# Reading a minibinder interface on RidA

An arginine in a loop of the bacterial enamine deaminase RidA marks one side of this binding site, with a helical face of mixed charge on the other. A 78-residue minibinder lies across both. The structures and binding effects below come from computer modelling and are plausible estimates rather than measurements.

Target sequence: MKPESSMSTITRGDPANLANVRRTVYHHYIRVDNPGSLIFLSGQLSRDAEGKLVGPGDMVEQTRQCIRNMRSVLEAAGGTLEDIVSIVVYTTDVRQFKEIVSARTEFFTAKLPTSTIVEVNHLADPGLLIEFQAIAAL

Starting binder: GPLTPAEREEADFGFEIMVMKVFNKYPSIKDPKLRAALTAHLRSILEKKLAAGAEINAELMAEVASDEVVEEWLRRNQ

This is the structural model for those sequences.
């Protein structure tokens, strides 16, 4: 067990001089002091354990599946979704931004990550609409 | 005190996302009038909490549209 002075400290913040009209879904920054472990997740796609596409044509369901896959990766690495500090989201249709963030709020309710959502022309396979890259700290 | 314009925008965005989450979770609610009535109910809860000084954050949105709140409203209105 670590001494109290050497324990990880995670600070979430939004500077007063920058607007964040979306702070119900992300923070401008997360500062991690004295992390015990950093976990870098490879991009997660909307595939089940057998590799089949989940939610064809359905951005909400594909977002859910990506996050469920992130949860499985984190559990194998000793973490939880609450340990995620950074998310980068790649989507083929950024006009569905609100659909994506609404699905995220099913999983991220209290410890919100930093977030970037950008549109890309294509993902690795046909039918994939979204991919999540994440970093966790614990 | 009253919300600043930025705080109003922040609350409205969070509310919109929360309402989308509710209807994604309860896809059987398809009647536009029922959807509008539930949305208005959730809005009134949010506005009361804001008037009482609640901080605008993800926890507030989760309280406003908790499963308990939505399911109780559905019991009374279906």
């Amino acid at each position: 067990m670590k001494p109290e002075s050497s324990m990880s400290t995670i600070t979430r913040g939004d500077p007063a001089n920058l607007a964040n009209v979306r702070r119900t879904v992300y923070h401008h920054y997360i500062r991690v002091d004295n992390p015990g472990s950093l976990i870098f997740l490879s991009g997660q796609l909307s595939r089940d354990a057998e590799g089949k596409l989940v939610g064809p044509g359905d951005m909400v369901e594909q977002t859910r599946q990506c996050i469920r896959n992130m949860r499985s990766v984190l559990e194998a690495a000793g973490g939880t979704l609450e340990d995620i500090v950074s998310i980068v989201v790649y989507t083929t249709d950024v006009r569905q931004f609100k659909e994506i963030v609404s699905a995220r709020t099913e999983f991220f309710t209290a410890k919100l990550p930093t977030s970037t959502i950008v549109e890309v022309n294509h993902l690795a396979d046909p039918g994939l609409l979204i991919e999540f890259q994440a970093i966790a700290a614990l | 005190g009253p919300l600043t314009p930025a705080e109003r925008e922040e609350a409205d965005f969070g509310f919109e996302i929360m309402v989308m989450k509710v209807f994604n979770k309860y896809p059987s609610i398809k009647d536009p009038k029922l959807r509008a009535a539930l949305t208005a109910h959730l809005r009134s809860i949010l506005e009361k909490k804001l008037a009482a000084g609640a901080e605008i954050n993800a926890e507030l949105m989760a309280e406003v549209a908790s499963d308990e709140v939505v399911e109780e409203w559905l019991r009374r209105n279906q």

Binder helix 1 runs from the target loop around Arg23 to the target helix bearing Lys98 and Ser102, while binder helix 3 sits by target Thr24 and Leu112. All mutations are in the binder. Each candidate is made from, and compared with, the working design, the best one so far.

## Helix 1 and its neighbors

What do F13Y, E16F and N24Q do together?

Prediction: Binding is expected to suffer greatly. Originally, Phe13 rests against target Arg22, Val25 and Phe97, Glu16 pairs with target Lys98, and Asn24 hydrogen-bonds to target Ser102. The candidate has no reliable modelled placement, so the cause is unresolved.

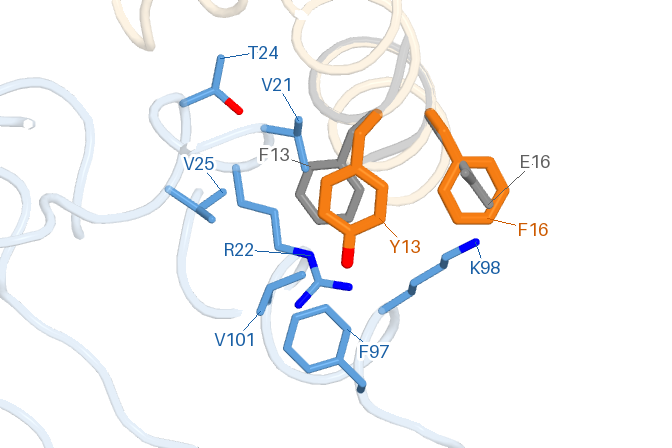
F13Y and E16F are overlaid on the earlier pose near target Phe97 and Lys98, with old side chains gray, new ones orange and target residues blue. Here and below, any dashes link polar atoms that lie close in one sampled model; the text follows the consensus of the predictions, so the two can differ.

How does G14Y with I17Q fare?

Prediction: It ranks far worse, and its position on the target is uncertain. Gly14 grazes target Thr24, and Ile17 lies against target Lys98, Val101 and Ser102. Crowding at the first site or polarity at the second could be responsible.

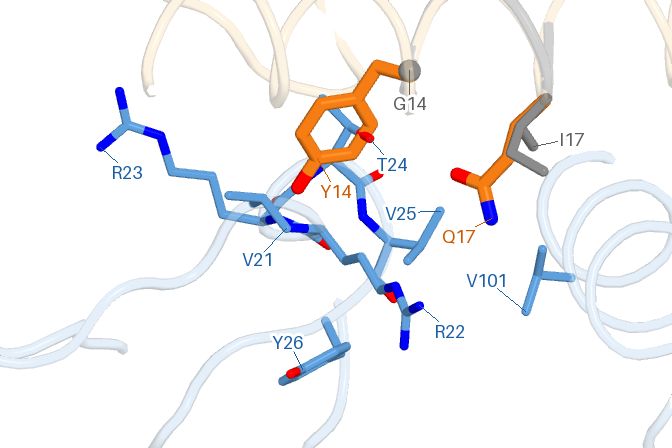
I17Q and G14Y are overlaid on the earlier pose near target Thr24, Val25 and Val101.

What follows from the charge reversals E9K and E59R?

Prediction: The ranking hardly moves, and the working design stays. Lys9 only brushes target Val21, where Glu9 packs, and position 59 remains marginal beside target Thr109. Neither glutamate has a salt bridge to lose, which may explain the tolerance.

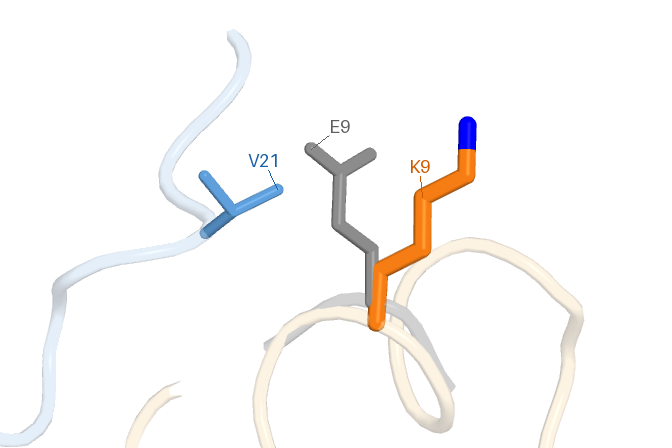
E9K is shown beside target Val21.

What about M18Y with V19T?

Prediction: The pair is predicted to boost binding and is carried forward. Neither original residue holds a lasting target contact, nor does Thr19. Tyr18, however, reaches target Thr24 and Thr105 and hydrogen-bonds to the Thr24 backbone, making it the likelier contributor. Binder Ile17 and Lys21 also gain backbone hydrogen bonds to target Ser102, while binder Asn24 trades its Ser102 bond for one to target Arg64.

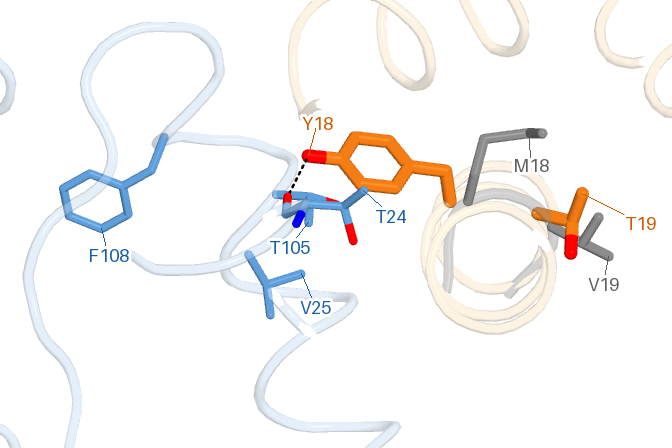
M18Y and V19T are shown with target Thr24 and Thr105.

## Helix 3 and the interface edges

How do K25Y and A58R affect the design?

Prediction: Predicted affinity decreases sharply. Tyr25 keeps the contact Lys25 has with target Glu106. Arg58 gives up target Thr24 but reaches Thr109 and Ala110, bonding to the Thr109 backbone, while binder Asn24 loses its Arg64 bond. Despite the new contacts, the long side chain may fit poorly here.

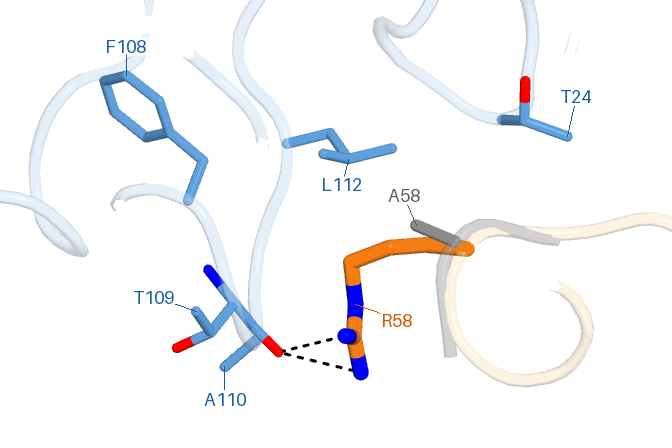
A58R is shown with target Thr109, Ala110 and Leu112.

What is the effect of A6L with A62S?

Prediction: This candidate ranks better and becomes the working design. Ala6 merely skims target Val21, whereas Leu6 settles against target Ala19, plausibly extending the nonpolar contact. Ser62 newly brushes target Thr109, and binder Ala58 leaves target Thr24.

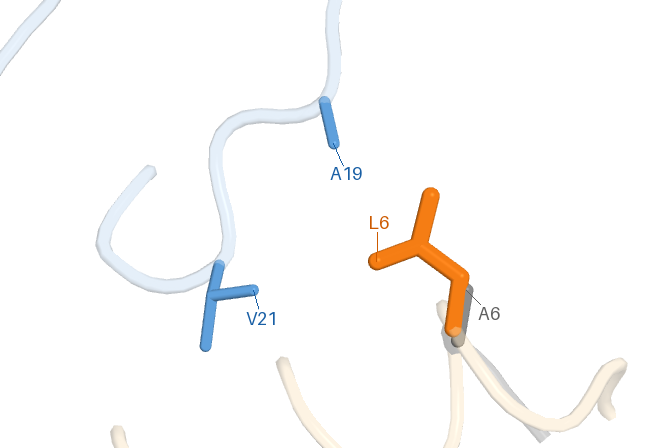
A6L is shown with target Ala19 and Val21.

## The middle of helix 1

How does F13M with K21R compare?

Prediction: It underperforms in silico. Met13 only grazes the target, losing the ring's packing on Val25 and Phe97. Arg21 retains the contacts of Lys21 and adds a bond to the target Thr105 backbone, evidently without rescuing the pair.

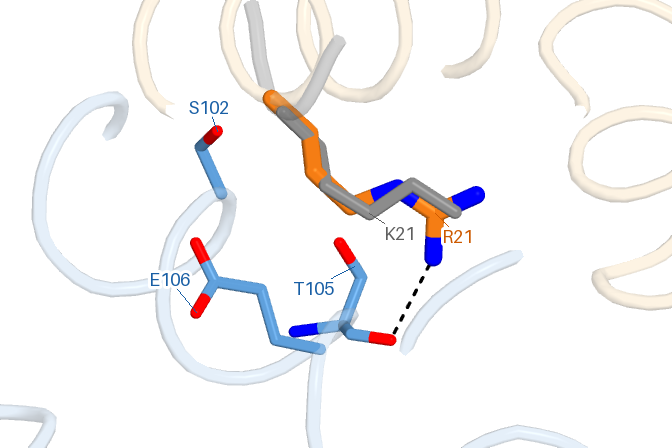
K21R is shown with target Ser102, Thr105 and Glu106.

And F13L with K21N?

Prediction: These mutations are expected to hurt. Leu13 packs only against target Val21, and the shorter Asn21 lies on target Ser102 and Glu106 but misses Thr105. Either retreat could matter.

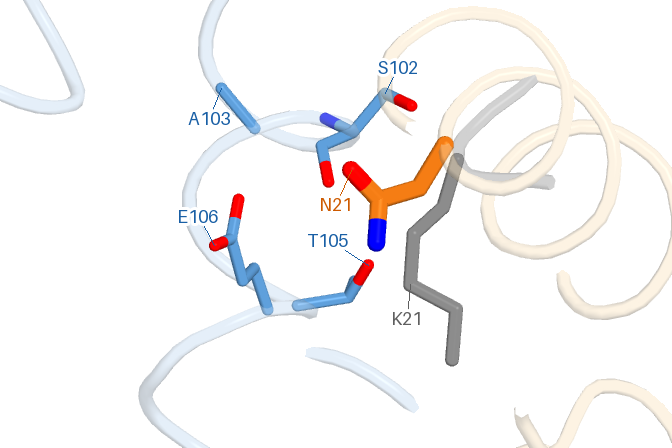
K21N is shown with target Ser102, Thr105 and Glu106.

What happens when F13L and K21R accompany E55R?

Prediction: The candidate ranks worse. Leu13 keeps only target Arg22, while Arg21 again bonds to target Thr105. In the binder loop, Arg55 forfeits the salt bridge from Glu55 to target Arg23, as expected of two positive side chains.

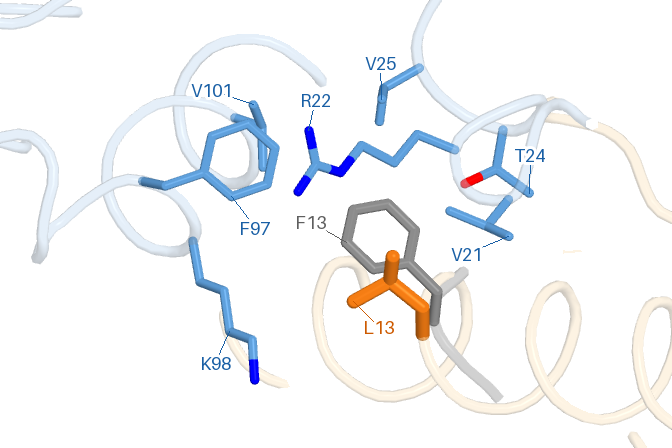
F13L is shown with target Arg22, Val25 and Phe97.

## Contacts across the site

Where do I17V, E55D and A58K leave the design?

Prediction: They are predicted to diminish binding greatly. Val17 loses target Lys98, and the shorter Asp55 no longer pairs with target Arg23. Lys58 bonds to the backbone of target Thr109 and Ala110, echoing Arg58 and strengthening the suspicion that long, positive residues do not suit this position.

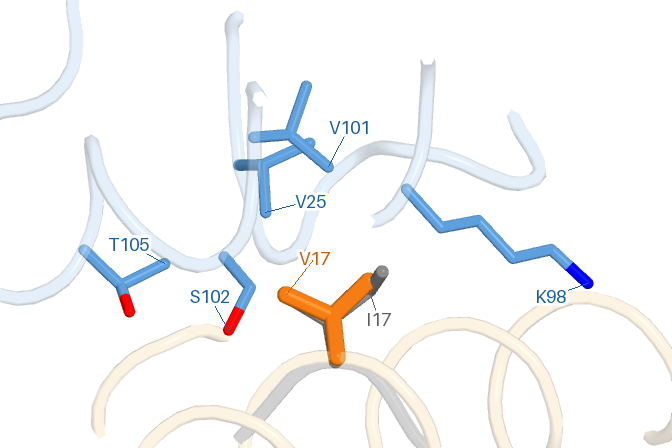
I17V is shown with target Lys98, Val101 and Ser102.

What comes of E16M with M61N?

Prediction: The pair ranks far worse. Met16 still touches target Lys98 but cannot form a salt bridge, and Asn61 has little of the packing Met61 makes on target Thr24. Binder Tyr18 and Ile56 also lose hydrogen bonds to that target loop, suggesting a wider loosening.

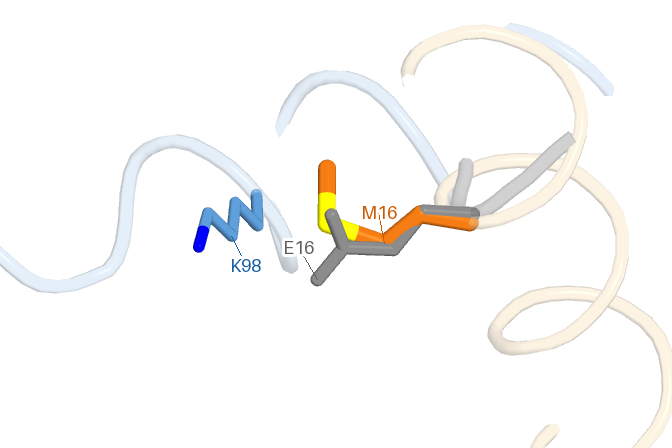
E16M is shown beside target Lys98.

How do two threonines, I17T and K21T, perform?

Prediction: Predicted affinity decreases. Thr17 keeps target Lys98 and Val101 but loses Ser102, while Thr21 still meets target Thr105 and Glu106. Binder Tyr18 loses its hydrogen bond, so these smaller, polar residues may seat the helix differently.

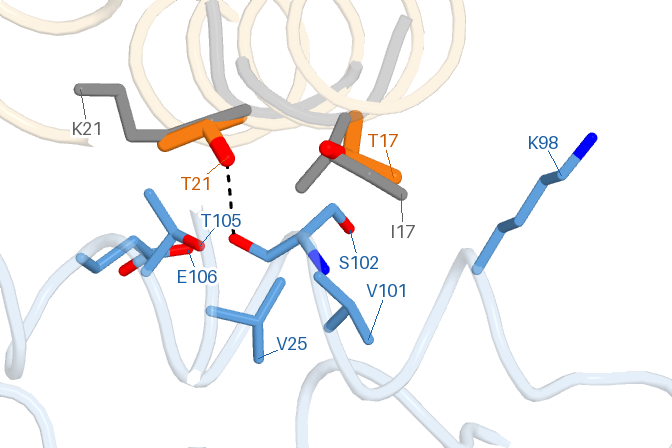
I17T and K21T are shown with target Val101, Ser102 and Thr105.

What about threonines introduced by G14T and M61T?

Prediction: They are expected to hurt badly. Thr14 gains a hydrogen bond to target Thr24, but Thr61 loses touch with the target, and binder Ile17, Tyr18 and Lys21 all shed hydrogen bonds. A side chain in place of Gly14 may wedge the helix away, although M61T could also be responsible.

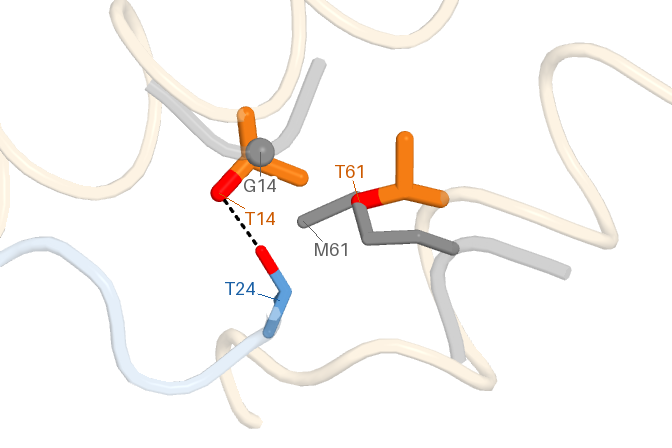
G14T and M61T are shown around target Thr24.

How does I17V fare when paired with Y26F?

Prediction: It ranks about level, leaving the working design unchanged. Val17 here preserves the contacts of isoleucine, and neither ring at position 26 engages the target. The earlier drop involving I17V therefore probably owes more to E55D or A58K.

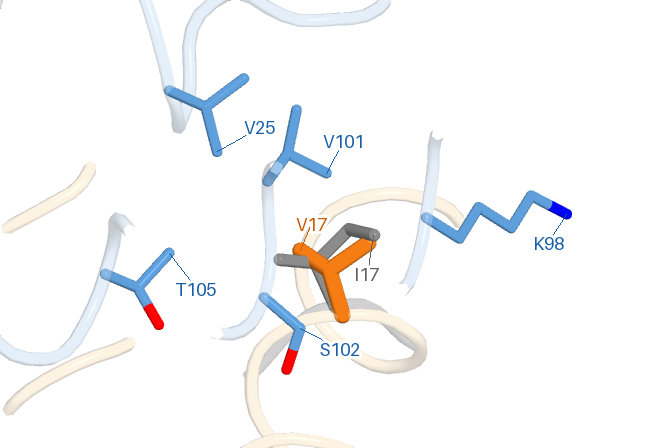
I17V is shown among target Lys98, Val101 and Ser102.

## Facing the Arg23 loop

What do E10D and Y18S change?

Prediction: The candidate underperforms in silico. Asp10 maintains the salt bridge to target Arg23 and adds bonds to the loop's backbone. Ser18 reaches neither target Thr24 nor Thr105, and binder Ile17 and Lys21 lose their bonds to target Ser102. This reversal of the earlier gains supports a role for Tyr18.

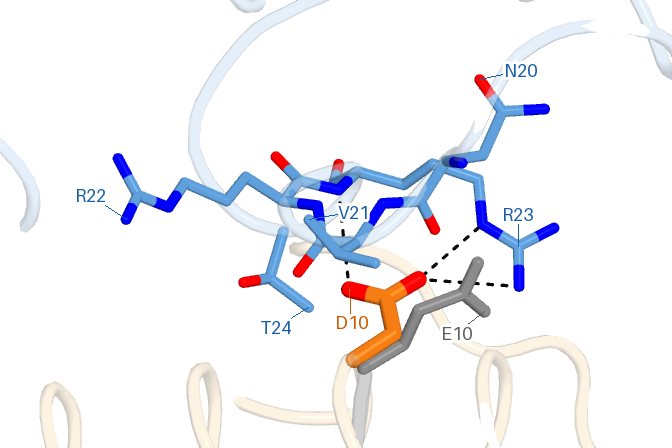
E10D is shown with target Val21, Arg22 and Arg23.

What results from E10L, F13T and E59P?

Prediction: Expected binding is roughly unchanged, and the candidate is not kept. Leu10 packs along target Val21, Arg22 and Arg23, but the salt bridges from binder positions 10 and 55 vanish, and Thr13 makes only glancing contact. Pro59 rests on target Ala110, and binder Ser62 bonds to target Thr109. These gains may offset the losses, so Phe13 appears replaceable in some settings.

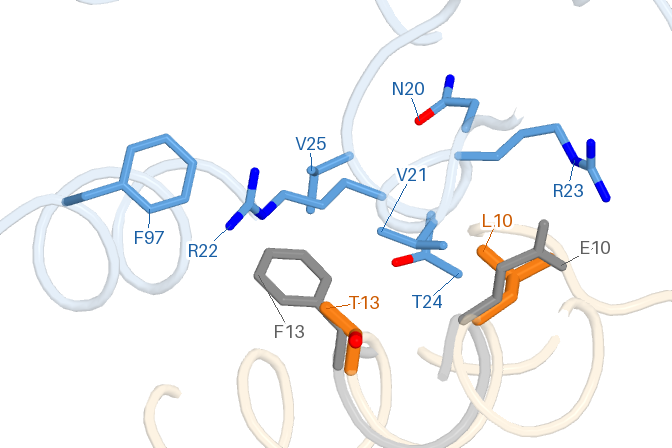
E10L and F13T are shown with target Val21, Arg22 and Arg23.

## Around Thr24 and the target helix

How does the combination M20R, M61F and A65F rank?

Prediction: It outperforms the working design in silico and replaces it. Where Met20 simply packs, Arg20 forms a salt bridge with target Glu99, though it sits near the like-charged target Lys98. Phe61 takes over the packing on target Thr24, and position 65 still makes no lasting target contact. Binder Ser62 also bonds to target Thr109. No single mutation can be credited.

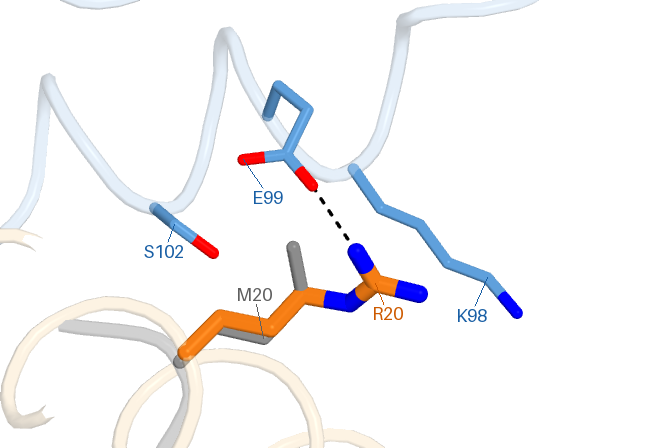
M20R is shown with target Lys98, Glu99 and Ser102.

What is the effect of E55Q with F61L?

Prediction: The pair is predicted to diminish binding. Neutral Gln55 loses the salt bridge to target Arg23, and neighboring Ile56 stops packing there. Leu61 still touches target Thr24, but binder Tyr18 loses its hydrogen bond. Both the charge and the ring may matter.

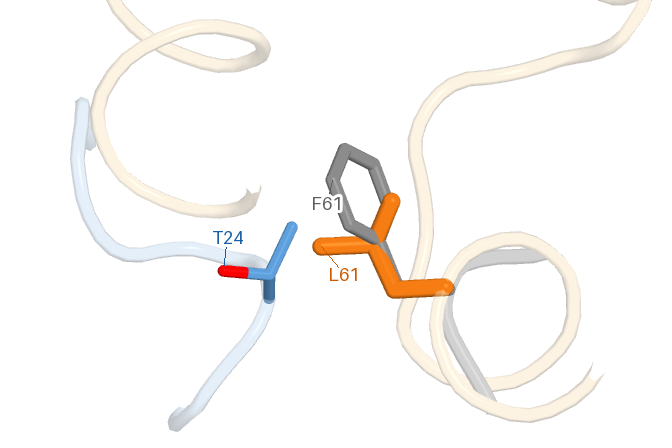
F61L is shown beside target Thr24.

What do R20M and K21A do?

Prediction: The ranking is essentially the same, and the working design stays. Met20 exchanges the salt bridge for packing on target Lys98, Glu99 and Ser102. Ala21 leaves target Thr105 and Glu106 for Ser102. Neither positive charge seems indispensable, at least when both go together.

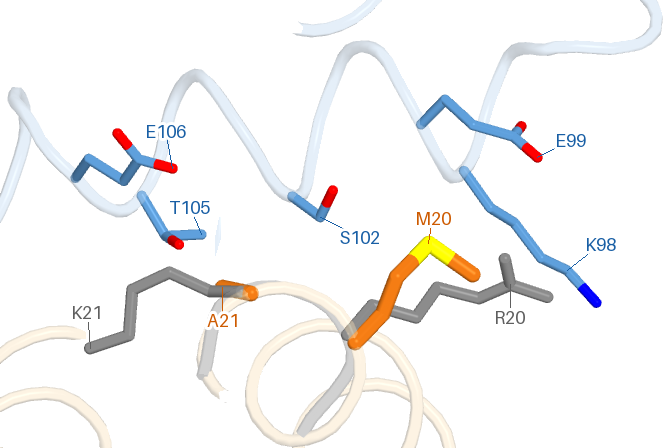
R20M and K21A are shown with target Glu99, Ser102 and Glu106.

## The assembled interface

The best design carries A6L, M18Y, V19T, M20R, M61F, A62S and A65F. It ranks far better than the start, and its interface is predicted with confidence.

Final binder: GPLTPLEREEADFGFEIYTRKVFNKYPSIKDPKLRAALTAHLRSILEKKLAAGAEINAELFSEVFSDEVVEEWLRRNQ

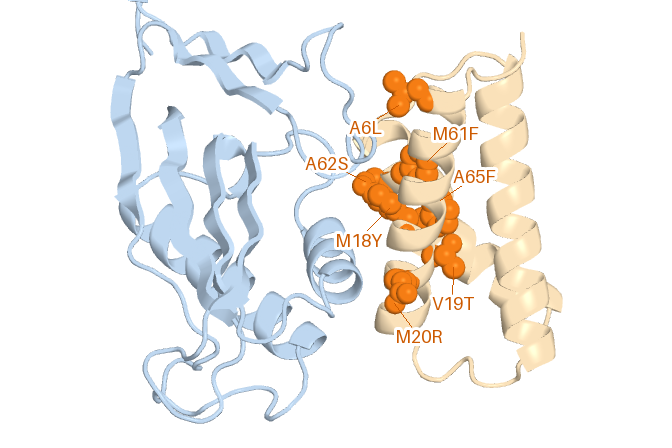
The whole final complex shows the target in pale blue, the binder in pale orange and the changed side chains as orange spheres.

Because every candidate combines mutations, preferences at single positions are inferences. Along binder helix 1, the predictions favor leucine at 6 beside target Ala19, glycine at 14, a branched nonpolar residue at 17 against target Val101, and tyrosine at 18 spanning target Thr24 and Thr105. Phenylalanine at 13 is the safest choice, though threonine is tolerated alongside other changes.

They also favor glutamates at 16 and 55, facing target Lys98 and Arg23, a small residue at 58 beside target Leu112, and a large nonpolar one at 61 on target Thr24. Serine at 62 can bond to target Thr109. Positions 9, 20 and 59 appear more permissive.

The changes to avoid, judging by the predictions, are added bulk at 14, long positive side chains at 58, polar residues at 17 or 61, and removal of Tyr18, Glu16 or Glu55. An extra hydrogen bond is not enough when the surrounding fit suffers.